# Antibody Fv replacements against an HTH cro/C1-type domain protein

The target is an HTH cro/C1-type domain-containing protein from Mycobacteriaceae.

Target sequence (residues written without a prefix): MGIDLFPGITKPTSRDRLGIELADEQLGMIFGMRRVRQECGLSISEVAEAMKVDPAQVSRLESGATNPTMATLRRYAKAVGAVFRVQVRHWQDEQTRMVKRSVEAWESRDEAPSSAEVVSPEFHLKQISAPR

Starting Fv (heavy chain H: and light chain L:, each numbered sequentially): VH: EVQLQQSGPELVQPGASVKISCKTSGYTFTRYNMHWVKQSHGKSLEWIGGIRVATLEISYKQSFKDKATLTVDKSSSTAYMELNSLTSEDSAVYYCATNNSKYWGQGTLVTVSA VL: DILLTQSPAILSVSPGERVSFSCRASQSVSDELHWFQQRINGSPRLLIEYATNLESGIPSRFSGSGSGTDFTLTINSVESEDIADYYCQQSYSEYRTFGSGTKLEIK

Modelled complex:
């Protein structure tokens, strides 16, 4: 499956993959938090009131079409009762990540990039990649 | 699996009160809002109000603010709606609904007659 | 309150025809618009959530489209079991509202 993740790019570099993966993670975080709101039955207006913004701002944030600040994302997460946890790894270590579970996918080093890592459990990325 | 079981039909006199129950099962009761909906015979659906079970925050349609009272009992996973000062205009089927209206009770017929 | 206007009040079609139901909101509700079916003597049944998402177990002949203020429910090829009232509902506001409904009849 590997390289077809970059349609329109005939020879994707490892850096091209990183940019796409980061964009996917950002959208995944937003859509995952929206799913939490939806499952709890919270209206856009209720979230907007908790955030002290107008409802259109919440709607645009949830569409994935804006570029929100981290402060905005934290306020939104609090308003809907969502938790996100962040793991940060060097991009080479990221290439060995689990969606390509077969040992043949990458020549990997035994990893644990321990000293540069901030606190983390992972997002629910799978829930975000499901079609809407 | 998710079930909302409402109390049975009510036949009541004008001026009385009625309390309709909506017992839930198959999900965590505090996870979703509970909504109540009125449907008079041959008419459309009319939202009455909703209660956030986790916080007990309540929203009412303005026309029902003095007519309906929404409560919950978390220990029995049951929502209630009390209608007061009943008139013939309150005769209707009343529904509870949860999980963004994905799950609905079977309805409770309330008939107000002299 | 956000007013949802459904039109027409009654749709009368032959089996196998394509039919569309209209719901117009008095202000933008983004994609927070849901469609319900209610057969005679039944409770409302969710068909489409968030304007376009077909609920599990609902036949694929049903589809939803629109965003903002104008929404459409479509049955591609009407079957006799589709005789029902159809309602839209918005969840954009904590003060939920329903449209007045459209009755589907089969000629």
């Amino acid at each position: 499956m590997g390289i077809d993740l970059f349609p329109g790019i005939t020879k994707p570099t490892s850096r091209d993959r990183l940019g796409i993966e980061l964009a996917d993670e950002q959208l995944g975080m937003i859509f995952g938090m929206r799913r939490v709101r939806q499952e709890c039955g919270l209206s856009i207006s209720e979230v907007a009131e908790a955030m002290k913004v107008d409802p259109a701002q919440v709607s645009r944030l949830e569409s994935g079409a804006t570029n929100p600040t981290m402060a905005t994302l934290r306020r939104y997460a609090k308003a809907v009762g969502a938790v996100f946890r962040v793991q940060v790894r060097h991009w080479q270590d990221e290439q060995t990540r689990m969606v390509k579970r077969s040992v043949e996918a990458w020549e990997s080093r035994d990893e644990a990039p321990s000293s540069a890592e901030v606190v983390s459990p992972e997002f629910h990325l799978k829930q975000i990649s499901a079609p809407r | 699996e998710v079930q909302l079981q409402q109390s049975g039909p009510e036949l009541v006199q004008p001026g009385a009160s009625v309390k309709i129950s909506c017992k839930t099962s198959g999900y965590t009761f505090t996870r979703y809002n509970m909504h109540w909906v009125k449907q008079s015979h041959g008419k459309s659906l009319e939202w009455i109000g909703g209660i956030r079970v986790a916080t007990l925050e309540i929203s009412y349609k303005q026309s029902f603010k003095d007519k309906a009272t929404l409560t919950v009992d978390k220990s029995s996973s049951t929502a209630y709606m009390e209608l007061n000062s009943l008139t013939s205009e309150d005769s209707a089927v009343y529904y509870c609904a949860t999980n963004n209206s994905k799950y609905w009770g079977q309805g409770t017929l309330v008939t107000v007659s002299a | 309150d956000i007013l949802l206007t459904q039109s027409p009040a009654i749709l009368s079609v032959s089996p196998g025809e394509r039919v569309s139901f209209s719901c117009r909101a008095s202000q933008s509700v983004s994609d927070e618009l849901h469609w319900f079916q209610q057969r005679i003597n039944g409770s409302p049944r969710l068909l489409i959530e968030y304007a376009t998402n077909l609920e599990s177990g609902i036949p694929s002949r049903f589809s939803g489209s629109g965003s903002g203020t104008d929404f459409t429910l479509t049955i591609n090829s009407v079957e006799s079991e589709d005789i029902a009232d159809y309602y839209c509902q918005q969840s954009y506001s904590e003060y939920r509202t329903f449209g007045s409904g459209t009755k589907l009849e089969i000629k």

Every gain, loss and unchanged result described here is a computed estimate rather than a measurement, and so is every structure.

## H:R31→F / L:E94→T

The double mutant H:R31→F / L:E94→T is predicted to leave binding about the same. In CDR-H1, H:R31 forms a salt bridge with target E39, which the phenylalanine exchanges for packing against P131. In CDR-L3, L:E94 sits near the like charges of E46 and E49 and makes backbone hydrogen bonds to S43 and S45. Threonine removes the charge, hydrogen-bonds to S43 and still rests against E46, but loses the bond to S45. H:N99 also gains contact with G41.

Gains and losses may cancel, though the two effects cannot be separated. The starting design is kept.

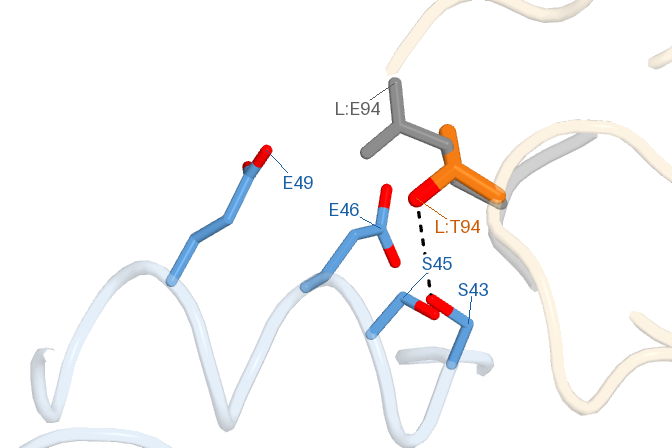
L:E94→T beside target S43, S45, E46 and E49, with the old side chain in gray, the new one in orange and target residues in blue. Each close-up shows one of several predicted models, with close polar atoms joined by dashes; the description keeps to bonds found in a majority of the models.

## L:S30→H

L:S30→H underperforms the starting design in silico. The serine, in CDR-L1, hydrogen-bonds to S59 on a target helix. With histidine, the Fv cannot be placed reliably on the target, so its contacts are unknown. An imidazole ring may be too bulky to stand in for a small hydroxyl, and serine stays.

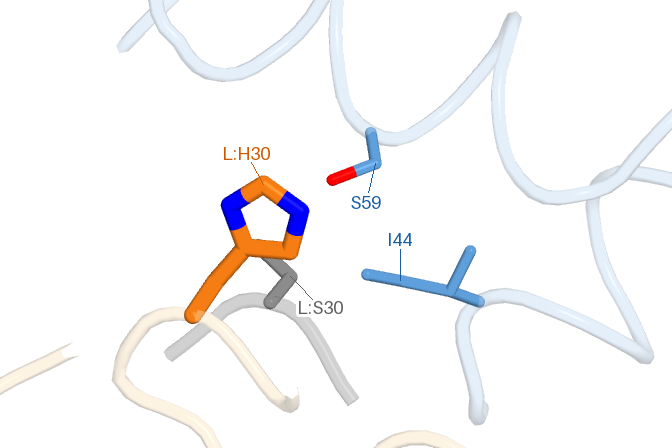
L:S30→H with target I44 and S59.

## L:Y92→V

The replacement L:Y92→V is predicted to destabilize the complex. This CDR-L3 tyrosine pairs its backbone with that of target I44 and S45, and it lies against I44 and P55. The mutant yields no dependable binding geometry. Valine is short and branched near the backbone, so it plausibly fails to cover the same hydrophobic surface. Tyrosine is retained.

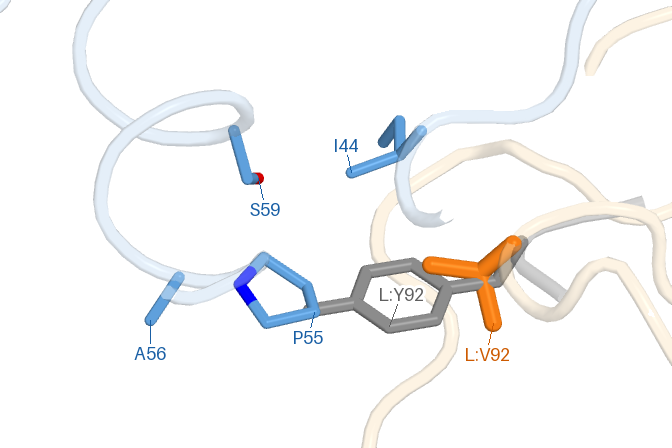
L:Y92→V with target I44, P55, A56 and S59.

## L:S30→L

L:S30→L is predicted to weaken binding. Leucine has no side-chain group that can reproduce the hydrogen bond to target S59, and the arrangement of the complex is again uncertain. Since a polar ring and an aliphatic chain both do worse than serine, the position seems to suit a small hydrogen-bonding residue. The starting design remains the best design so far.

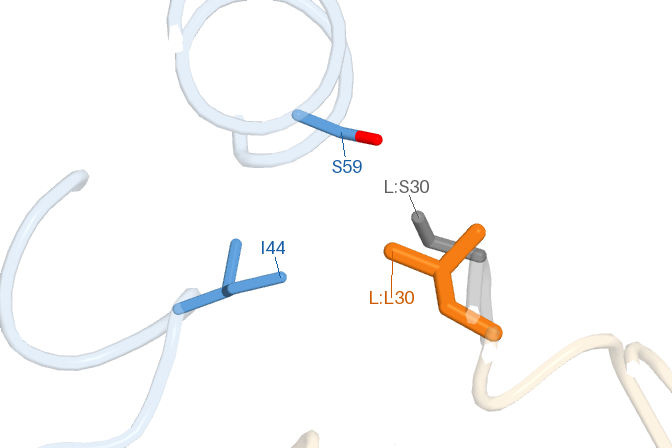
L:S30→L near target I44 and S59.

## L:E94→K

L:E94→K is predicted to strengthen binding. The original glutamate faces two acidic residues on a target helix, E46 and E49. Lysine keeps the backbone hydrogen bonds to S43 and S45 and the packing against E46, and it adds a salt bridge with E49.

Turning repulsion into attraction is the likely benefit. The earlier threonine, tested only alongside another replacement, removes the negative charge without supplying a positive one. The lysine mutant becomes the best design so far.

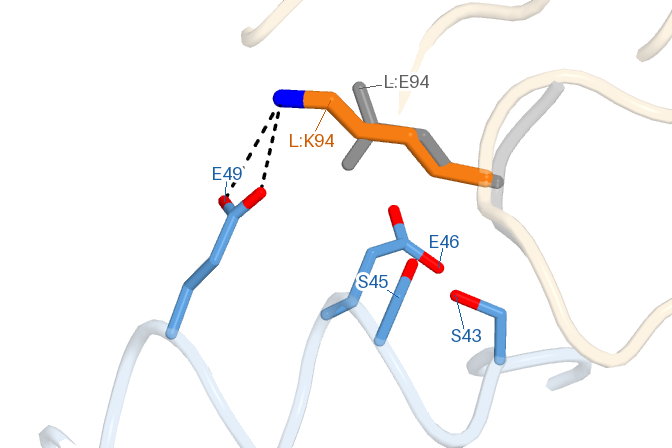
L:E94→K among target S43, S45, E46 and E49.

## H:Y32→L

Added to that design, H:Y32→L is predicted to stabilize the complex. The CDR-H1 tyrosine leans on target E39, whereas leucine makes no persistent contact with the target. Its neighbours change partners: H:R52 gains a hydrogen bond to the backbone of C40, H:N99 gains one to the backbone of E39, and H:R31 loses its salt bridge with E39.

The benefit therefore looks indirect, perhaps because a smaller side chain lets the heavy-chain loops settle against the target backbone. H:L32 is carried forward with L:K94.

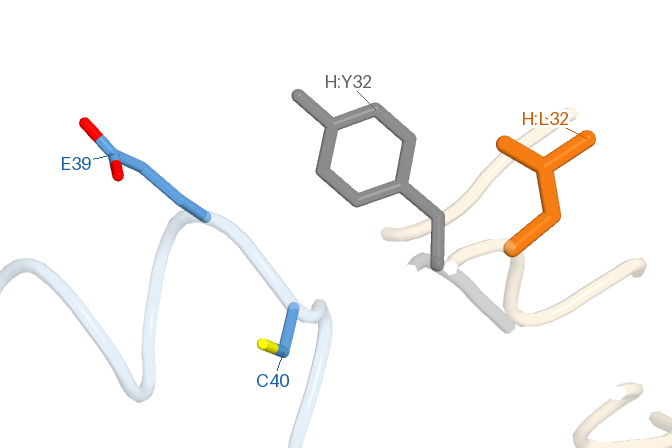
H:Y32→L beside target E39 and C40.

## H:R52→W

Compared with the best design so far, H:R52→W underperforms in silico. The CDR-H2 arginine hydrogen-bonds to the backbone of target C40 and G41, packs against L42 and forms a salt bridge with E46. Tryptophan preserves only the L42 contact. Its broad ring apparently cannot make up for the charge and hydrogen-bond donors of the guanidinium group, so arginine stays.

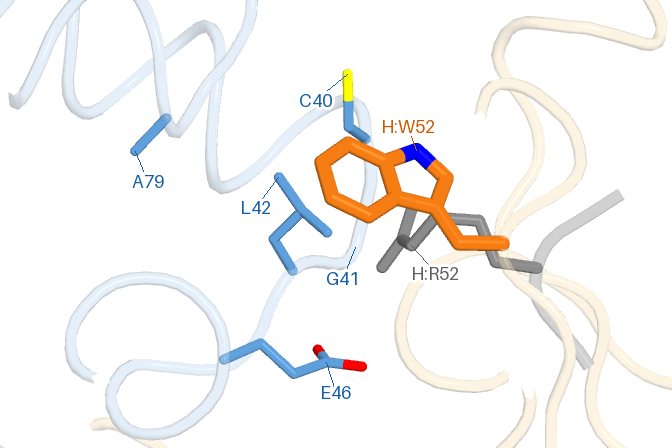
H:R52→W with target C40, G41, L42, E46 and A79.

## L:S91→R

Weaker binding is predicted for L:S91→R. Serine and arginine alike only graze target S43 and I44 from this CDR-L3 position, and the losses appear elsewhere. H:N33 and L:R96 both give up hydrogen bonds to the backbone of G41, and L:R96 also loses its salt bridge with E46. A long, charged side chain probably disturbs these neighbours while adding little of its own. The replacement is dropped.

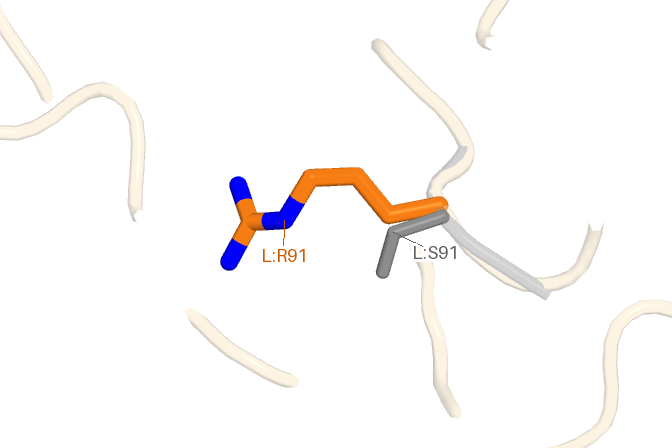
L:S91→R, with no target residue near enough to be drawn.

## H:E57→K

H:E57→K performs about level with the best design so far in silico. The CDR-H2 glutamate lies near the like charge of target E46. Lysine removes that pairing but only brushes E49, which suggests that relieving this repulsion is worth little without a firm new contact. The design stays unchanged.

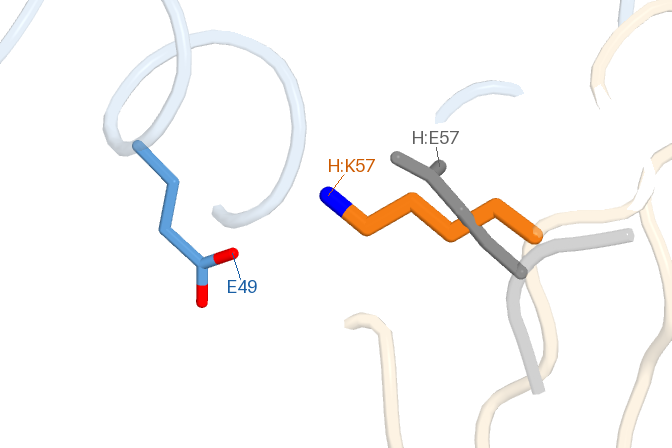
H:E57→K with target E49.

## H:R52→W / H:N100→Y

Together, H:R52→W / H:N100→Y are predicted to destabilize the complex. Tryptophan again keeps the packing against target L42 and loses the polar links to C40, G41 and E46. In CDR-H3, H:N100 hydrogen-bonds to the backbone of Q38, a residue that tyrosine only skims. Because H:R52→W is already unfavourable alone, the part played by the tyrosine is unclear. Neither is kept.

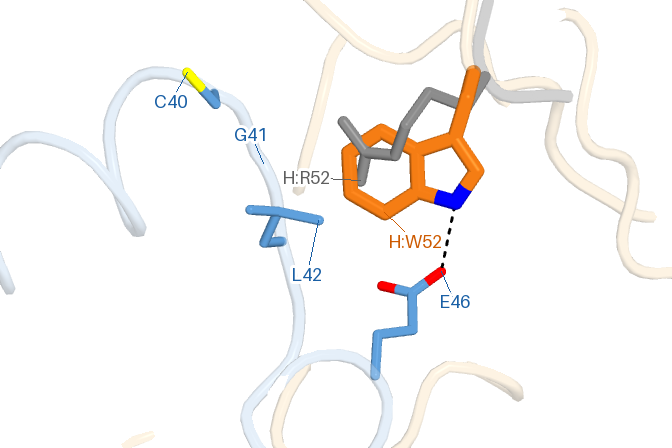
H:R52→W in the double mutant, with target C40, G41, L42 and E46.

## L:E32→L

L:E32→L is predicted to weaken binding severely. This CDR-L1 glutamate forms a salt bridge with target R37 and packs against I44, although it also lies near the negative charge of E62. No trustworthy placement emerges for the mutant. Leucine could in principle keep the packing and remove the repulsion, so the large drop suggests that pairing with R37 matters much more. Glutamate is retained.

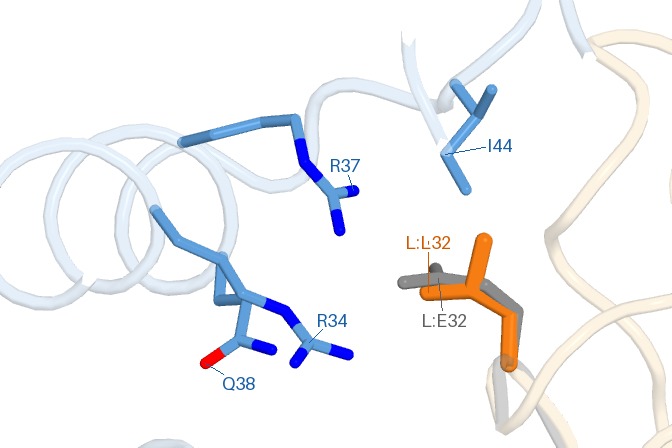
L:E32→L laid onto the earlier design's pose, with target R34, R37, Q38 and I44.

## H:N33→E

The mutant H:N33→E underperforms in silico. Asparagine, in CDR-H1, hydrogen-bonds to the backbone of G41 in a target loop. Glutamate loses that bond and brings a negative charge close to E46. Both changes probably contribute, and the replacement is not adopted.

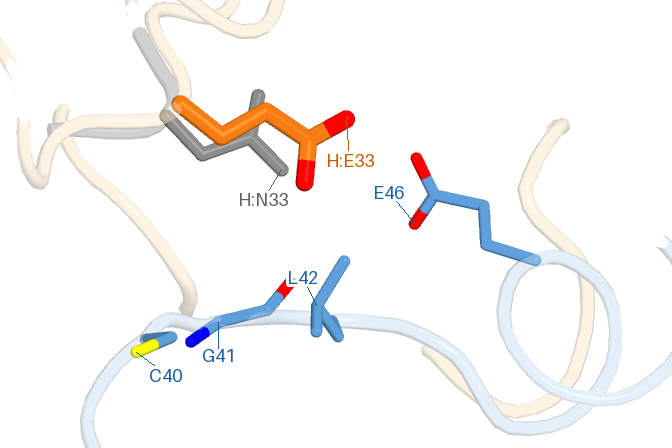
H:N33→E near target C40, G41, L42 and E46.

## H:E57→K / H:N99→G

The combination H:E57→K / H:N99→G outperforms the best design so far in silico. In place of a glutamate near target E46, H:K57 now makes a salt bridge with E49. In CDR-H3, glycine gives up the asparagine's hydrogen bond to the E39 backbone and most of its contact with G41. Nearby, H:L32 comes to rest against C40, and H:N33 pairs its backbone with that of C40. H:R52 trades its hydrogen bond to the C40 backbone for one to the A79 backbone.

H:E57→K alone is neutral, so removing the H:N99 side chain may let the heavy chain shift and bring the lysine within reach of E49. However, H:N99→G is not tested alone, and whether it needs the lysine is unknown. Both are carried forward.

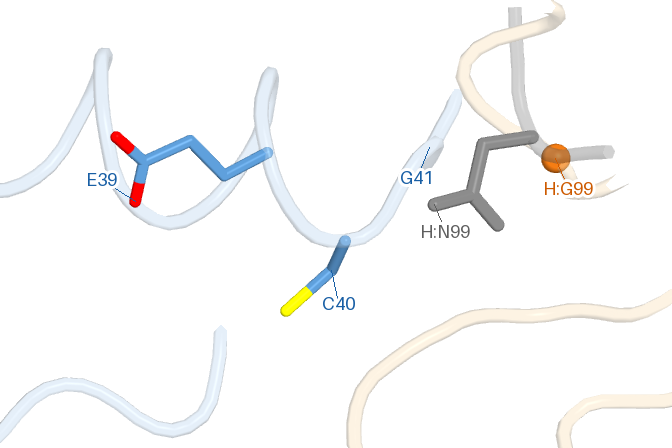
H:N99→G beside target E39, C40 and G41.

## H:N33→V

On this background, H:N33→V is predicted to weaken binding. Valine keeps the backbone pairing with target C40 and adds packing against G41 and L42. Elsewhere, L:E32 gains a salt bridge with R34, while H:L32 loses contact with C40. These contacts do not readily explain the result. Asparagine stays, having fared better than both an acidic and a hydrophobic replacement.

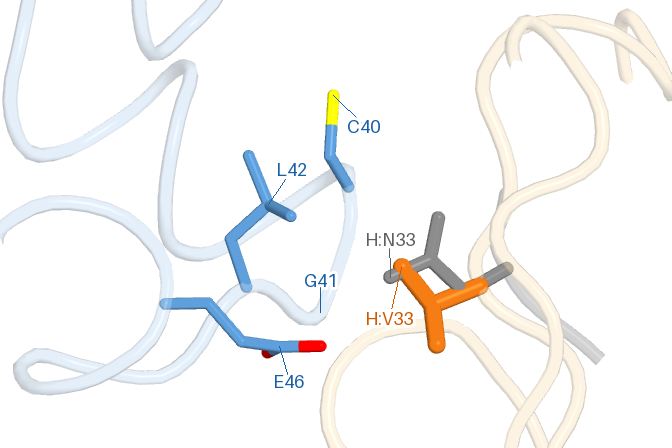
H:N33→V with target C40, G41, L42 and E46.

## H:Y32→L / H:E57→K / H:N99→G / L:E94→K

The best design overall carries these four replacements. It far outperforms the starting design in silico, and its interface is predicted with moderate confidence.

Final Fv: VH: EVQLQQSGPELVQPGASVKISCKTSGYTFTRLNMHWVKQSHGKSLEWIGGIRVATLKISYKQSFKDKATLTVDKSSSTAYMELNSLTSEDSAVYYCATGNSKYWGQGTLVTVSA VL: DILLTQSPAILSVSPGERVSFSCRASQSVSDELHWFQQRINGSPRLLIEYATNLESGIPSRFSGSGSGTDFTLTINSVESEDIADYYCQQSYSKYRTFGSGTKLEIK

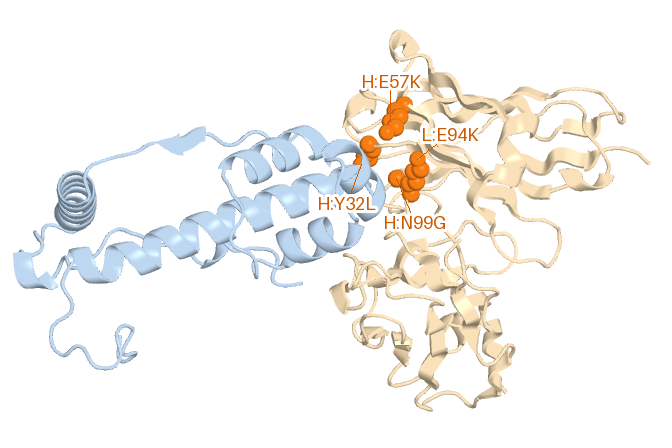
The whole final complex, with the target in pale blue, the binder in pale orange and side chains that differ from the start as orange spheres.

The predictions favour a binder that matches the target's local charges. The acidic E46 and E49 suit positive side chains, supplied by L:K94, L:R96 and, in the company of H:G99, H:K57. Target R37 calls for the acidic L:E32, whose replacement brings the largest predicted loss.

They also favour hydrogen bonds along the target backbone from E39 to S45, made by H:N100, H:N33, L:R96 and L:Y92. Around this stretch, the aromatic L:Y92 covers I44 and P55, L:Y50 rests on Q38, and H:R52 contacts L42 while bonding to the A79 backbone. The small hydroxyl of L:S30 suits S59, and the reduced bulk of H:L32 and H:G99 appears to help neighbouring residues fit.

The changes to avoid, by these predictions, are larger side chains at L:S30 or L:S91, a short branched one at L:Y92, and glutamate or valine at H:N33. Hydrophobic residues are likewise poor substitutes for the charged H:R52 and L:E32.